Side-chain variants of a minibinder against a group 1 truncated hemoglobin

The target was a group 1 truncated hemoglobin from Pseudomonadota.

Target sequence: MKTAVSTSLTRRSVVALAVAAASTTVVATNNALAQEQAKPEKSLYERLGGVFAIAAVVDHFSDAIVKNPIVGQKSKNAQLRKWHTKNLERLPGLKFMRTLWVCDVSGGPLKFVATKPGTTPLGLEEAHRDLRISPAEFDEVAAELGRTLDHFKVPKAEKTEMLEAFAAHKGEVTAGYDKQG

Starting minibinder sequence: NVFDYLKWLLEEARESEGEDKEVYEKQILQLIKAMLDFAPDEELIELLKEAFPDPEDLEEFAEMIRSKYPDDEEARYVLEAAVEEVRERKRRR

A model of the two together, with the target as the first chain:
Amino acid sequence: MKTAVSTSLTRRSVVALAVAAASTTVVATNNALAQEQAKPEKSLYERLGGVFAIAAVVDHFSDAIVKNPIVGQKSKNAQLRKWHTKNLERLPGLKFMRTLWVCDVSGGPLKFVATKPGTTPLGLEEAHRDLRISPAEFDEVAAELGRTLDHFKVPKAEKTEMLEAFAAHKGEVTAGYDKQG
Amino acid sequence: NVFDYLKWLLEEARESEGEDKEVYEKQILQLIKAMLDFAPDEELIELLKEAFPDPEDLEEFAEMIRSKYPDDEEARYVLEAAVEEVRERKRRR
């Protein structure tokens, strides 16, 4: 398969077969088969353009957050302010983690892996607990995401779906604020 | 961008041990797999060759994937192709 037809198309065919094999493995776990095979309308992940498009959105969003007066470098939340002034060399990694998160919640193949497995599927509570993010701070992050999606001209339906998926995790992200002891 | 993400992940994996290192390695693998859906073969191979800090890191990662994640055939295929191009360049010196 490799040499005689050493074109990118042949390699793509091999890759496609490998993906199909992974799908059959998922099918072996059962429930998803009956529903997945309906070939649902494209996931939000696909409608946004996949990992490259989502990375561009997250890149812009993350830079805007750094400068955001409520949650960025001048935040009244000392943990957010400290992170955005002292830890900016870690911003590329944060952008990656946010990209993983968006891909996961939008139905993409990338899964958000918690740094401390076992608390939630996405690990959002544990990742944000010590930041003590308030509900108002969470809402401002959502507003910044909305402005970013407008900047990229994301259609209203996809924007709404993204913001709803983001908002569904508000409890997990703000858990440390409610439980301050 | 994705290129910066790969570079960051590779550095974090190199500086980590045990379970933390395994987390980063899995994230690198998942990122490669997601790129396969949206990148032409030639572009992805070039991204992999450029993202790894040096060619030996690419070879080492490809070997690790082959050993620990044999079922991820698509990622192995692209990584092995990138390794072969690096080895070809080395021989043409």

Nothing reported here was measured; every structure and every effect on binding is a computed prediction.

The first candidate, Phe38Glu in the binder's second helix, gave a large predicted gain over the starting design. Phe38 had rested against Tyr45, Gly49, Gly50 and Phe52 of the target. In a shifted pose, the glutamate stayed against Tyr45 and formed hydrogen bonds to that residue and to the backbone of target Val51. A carboxylate can accept hydrogen bonds that a phenyl ring cannot, which probably suited this patch. The candidate became the incumbent.

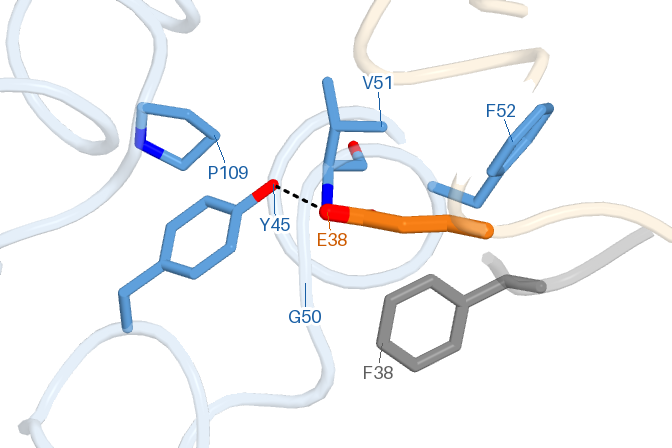
Phe38Glu is shown with the old side chain in gray, the new one in orange, and target residues including Tyr45, Val51 and Phe52 in blue. The close-ups each come from a single predicted structure, whose polar contacts are dashed; the description keeps to bonds found in a majority of the models.

Trp8Tyr, in the first helix, left predicted binding essentially unchanged. Either ring lay against target Gly93, although binder Gln30 lost its contact with target Leu110 in the variant. The smaller aromatic side chain appeared to serve about as well, and the incumbent kept its tryptophan.

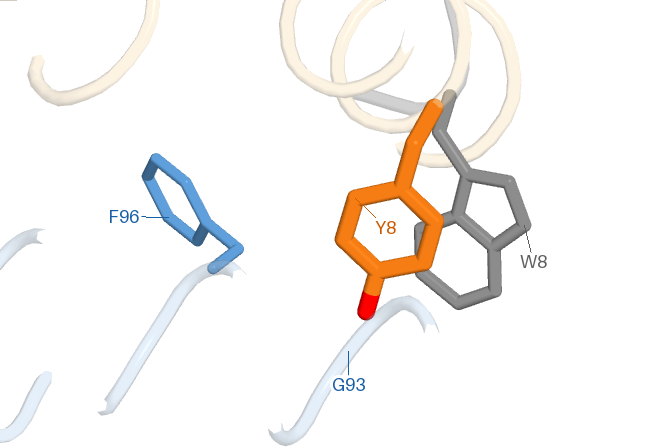
Trp8Tyr is shown beside target Gly93 and Phe96.

Glu38Ile was predicted to bind much more weakly than the incumbent and was discarded. The variant could not be placed reliably on the target, so its contacts were unknown. Isoleucine has no polar side-chain atoms, and forfeiting the hydrogen bonds to target Tyr45 and Val51 was a likely cause.

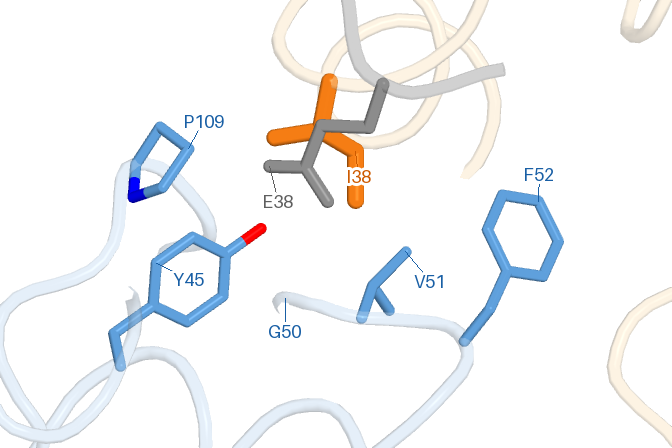
Glu38Ile is shown with target Tyr45, Gly50, Val51 and Phe52.

Leu9Phe, in the first helix, underperformed by a wide margin in silico. Leucine had touched target Phe96, and phenylalanine reached Gly93 and Met97 as well, but the pose moved. Binder Tyr5 left target Ala55 and Thr99 and hydrogen-bonded to Asp59 instead of Thr99, while binder Val2 picked up Ala55. The larger ring may have pushed the helix into a less favorable seat despite its added contacts. Leu9 was retained.

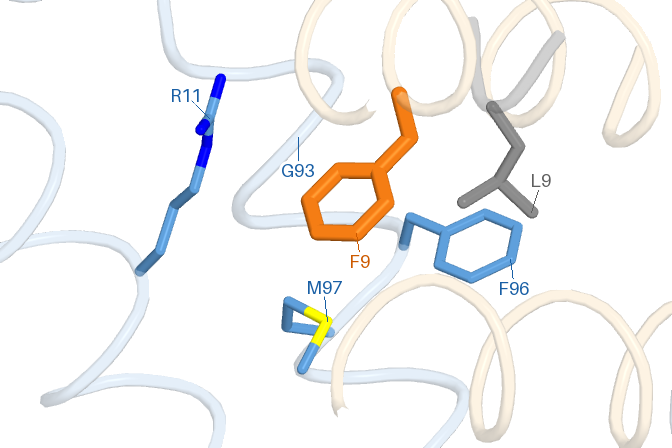
Leu9Phe is shown near target Gly93, Phe96 and Met97.

A large predicted loss followed Gln30Trp, in the second helix. Glutamine had lain against target Leu110 and hydrogen-bonded to the backbone of Lys111. Tryptophan touched Pro109 and Leu110 in the same loop but made no such bond. The pose also shifted, with binder Glu38 trading its packing against target Tyr45 for Gly50 and Phe52. Extra nonpolar surface apparently could not replace a well-placed amide, and the edit was dropped.

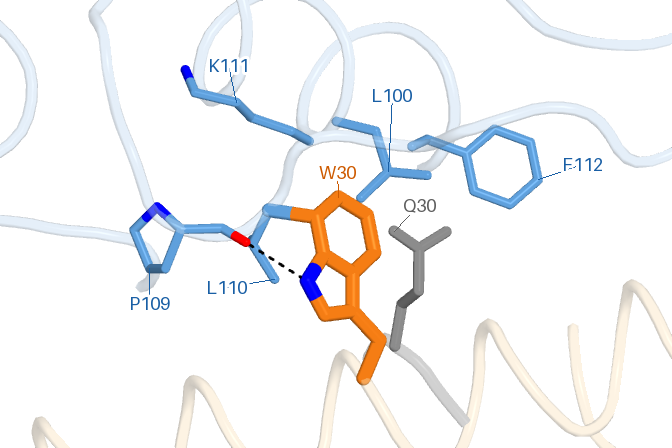
Gln30Trp is shown with target Pro109, Leu110, Lys111 and Phe112.

Gln30Tyr made a far poorer predicted binder than the incumbent, which stayed in place. No dependable binding arrangement emerged. As with tryptophan, a rigid ring was presumably unable to reproduce the bond between the flexible glutamine and the backbone of target Lys111.

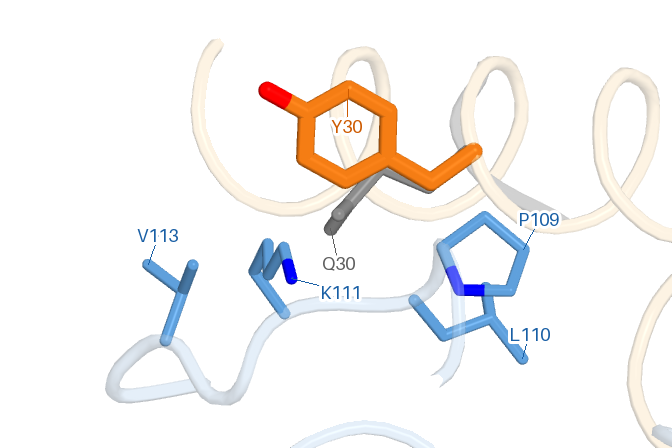
Gln30Tyr is shown alongside target Pro109, Leu110, Lys111 and Val113.

Glu38Lys was expected to reduce affinity and was not kept. Lysine formed a salt bridge with target Glu46 and touched Gly50 and Phe52, but lacked the glutamate's hydrogen bonds to Tyr45 and Val51. The new charge pair may explain why the loss was milder than with isoleucine, although the site still seemed to prefer a hydrogen-bond acceptor.

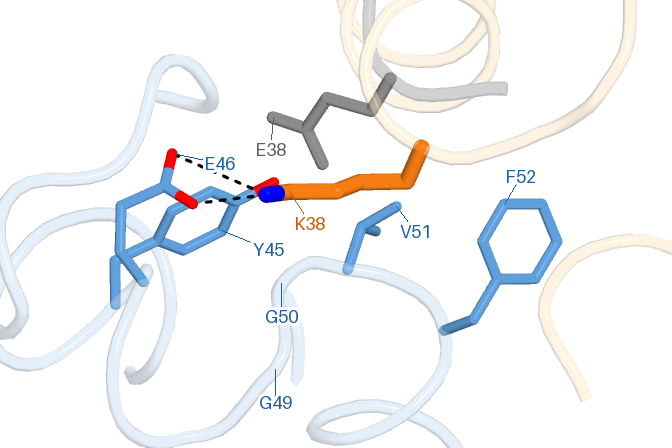
Glu38Lys is shown among target Tyr45, Glu46, Gly50, Val51 and Phe52.

With Val2Phe, near the start of the first helix, the design was predicted to bind far more weakly. Valine had sat against target Phe52, whereas the variant's position on the target was uncertain. The ring may have been too large for the space, though there were no contacts to confirm this. Val2 remained.

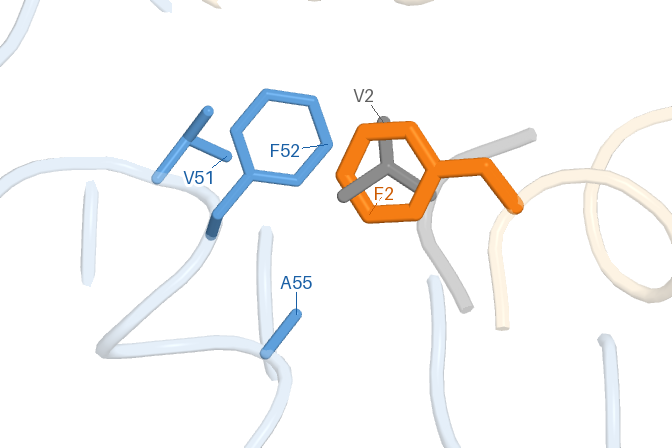
Val2Phe is shown next to target Val51, Phe52 and Ala55.

Glu19Val, in the second helix, was about neutral in silico. Neither side chain made a persistent contact with the target, which was consistent with a position outside the interface, where removing a charge mattered little. The incumbent was unchanged.

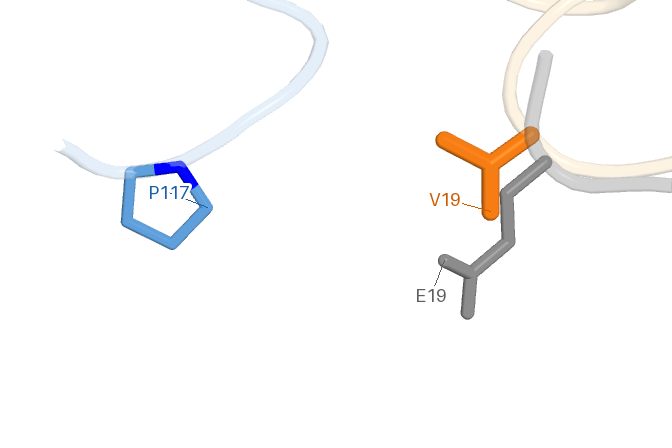
Glu19Val is shown with target Pro117.

Gln27Tyr, also in the second helix, was expected to enhance affinity. Glutamine had contacted target Phe96 and Leu100 and hydrogen-bonded to the backbone of Val113. Tyrosine preserved all of this and also pressed against Phe112 and Val113, although binder Ala34 lost touch with target Leu110. The ring probably filled a hydrophobic patch more completely, and unlike tryptophan at position 30 it did so without sacrificing the backbone bond. This candidate, carrying Glu38 and Tyr27, became the incumbent.

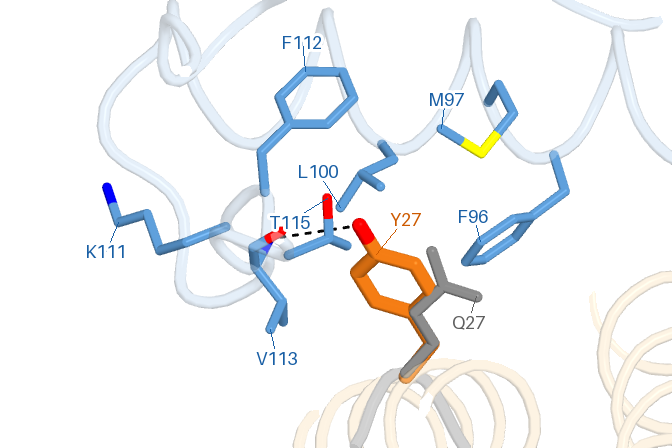
Gln27Tyr is shown among target Phe96, Leu100, Phe112 and Val113.

Tyr5Trp, in the first helix, produced a large predicted loss against the new incumbent and was set aside. Tyrosine had contacted target Ala55, Lys95, Phe96 and Thr99, with a hydrogen bond to the last. The variant yielded no trustworthy model of the complex; one possibility was that the broader indole did not fit among these helical residues.

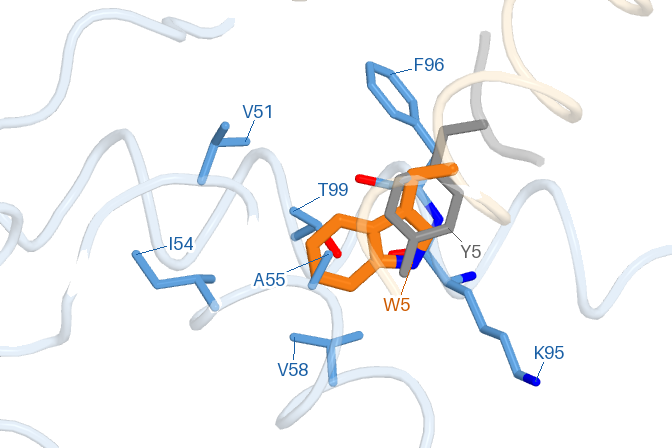
Tyr5Trp is shown, laid onto the earlier pose, with target Ala55, Lys95, Phe96 and Thr99.

The Val2Trp candidate was a much poorer predicted binder, and valine was again retained. Its contact with target Phe52 gave way to a complex too uncertain to interpret. Together with the phenylalanine result, this suggested that binder position 2 had little room for an aromatic side chain.

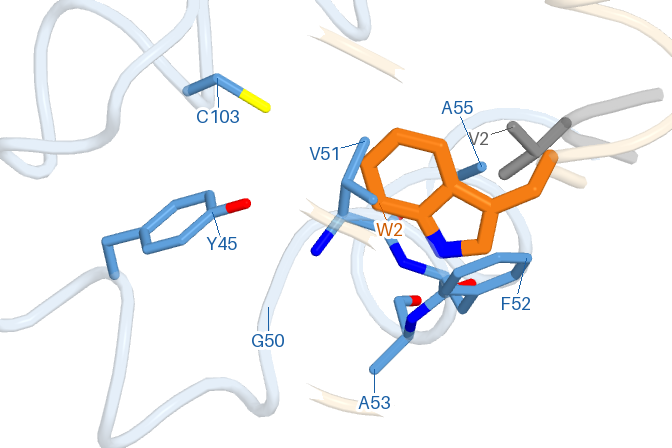
Val2Trp is shown, laid onto the earlier pose, near target Val51, Phe52 and Ala55.

Tyr5Asp outperformed the incumbent in silico. Aspartate touched only target Phe96, giving up the tyrosine's contacts with Ala55, Lys95 and Thr99, including the hydrogen bond. The pose shifted, so that the backbone of binder Asn1 hydrogen-bonded to target Asp59 and binder Glu38 met target Phe52. It also brought binder Asp4 near the similarly charged Asp59, normally a penalty. The contacts therefore did not fully explain the gain, though a short side chain may have let the helix settle more favorably, in keeping with the loss seen for tryptophan. The edit was carried forward.

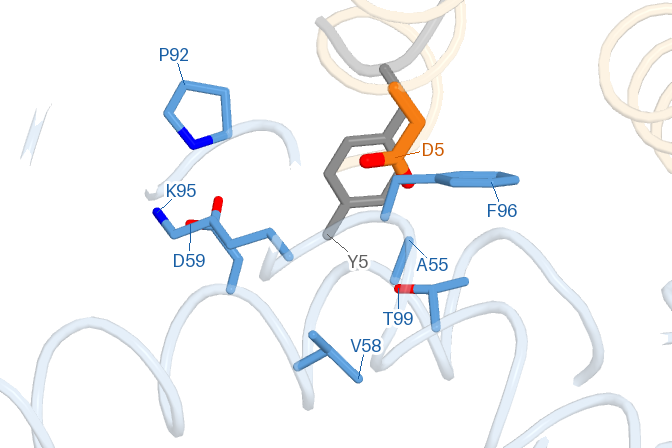
Tyr5Asp is shown with target Ala55, Asp59, Lys95, Phe96 and Thr99.

Glu38Leu was expected to reduce affinity sharply and was rejected. In the incumbent, glutamate lay against target Tyr45, Gly50 and Phe52 while hydrogen-bonding to Tyr45 and the Val51 backbone. The leucine variant found no well-defined placement. Every alternative tried here thus ranked below glutamate, which pointed to its hydrogen bonds as the important feature.

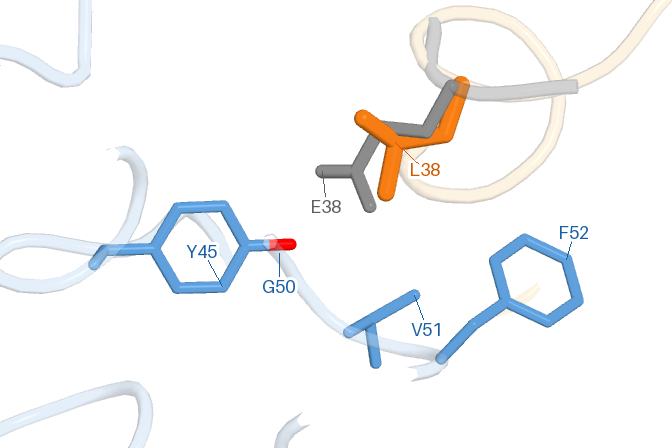
Glu38Leu is shown, laid onto the earlier pose, beside target Tyr45, Gly50, Val51 and Phe52.

Met35Lys, in the second helix, underperformed severely in silico and was not adopted. Methionine had leaned on target Phe52, and the variant's binding mode could not be established. Lysine is similar in length, so the cost of burying a charge at a nonpolar contact was a plausible explanation.

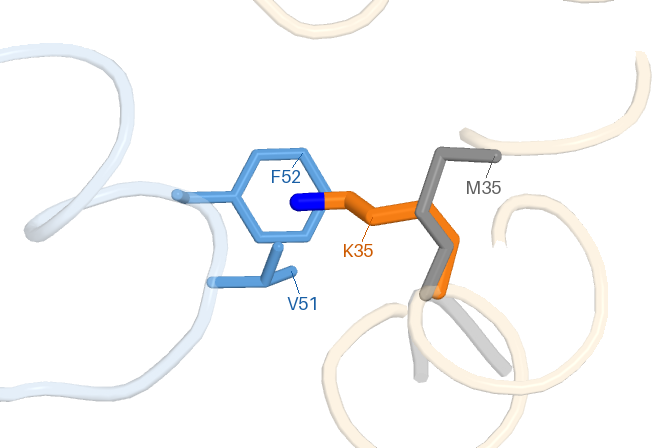
Met35Lys is shown next to target Val51 and Phe52.

The best design overall combined Tyr5Asp, Gln27Tyr and Phe38Glu, and was predicted to bind far more tightly than the starting design.

Final minibinder sequence: NVFDDLKWLLEEARESEGEDKEVYEKYILQLIKAMLDEAPDEELIELLKEAFPDPEDLEEFAEMIRSKYPDDEEARYVLEAAVEEVRERKRRR

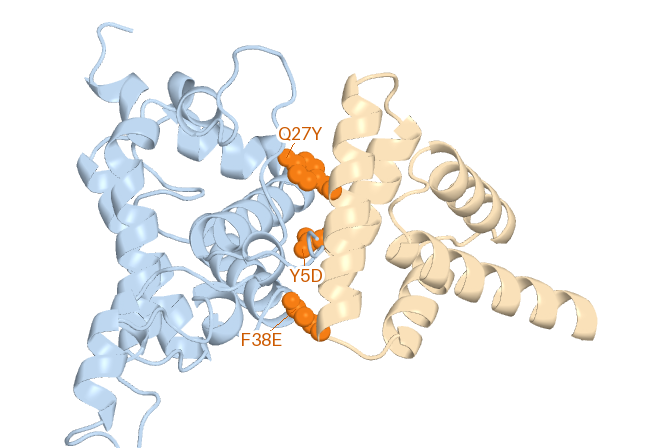
The whole final complex is shown with the target in pale blue, the binder in pale orange, and the side chains changed by Tyr5Asp, Gln27Tyr and Phe38Glu as orange spheres.

Taken together, the predictions favored a binder that covered target Phe52 and Phe96 with mostly nonpolar side chains and made hydrogen bonds to the nearby backbone. On the binder's second helix, they favored glutamate at position 38 for target Tyr45 and Val51, glutamine at 30 for Lys111, tyrosine at 27 for Val113 and the neighboring hydrophobic patch, and methionine at 35 for Phe52. On the first helix, they favored modest size, with valine at 2, aspartate at 5 and leucine at 9, while position 8 accepted either tryptophan or tyrosine. The predictions argued against aromatic rings at binder positions 2, 9 and 30, tryptophan at 5, lysine at 35, and a nonpolar or positively charged residue at 38. Added bulk brought a predicted gain only at position 27, where it extended the packing and preserved a hydrogen bond to the target's backbone.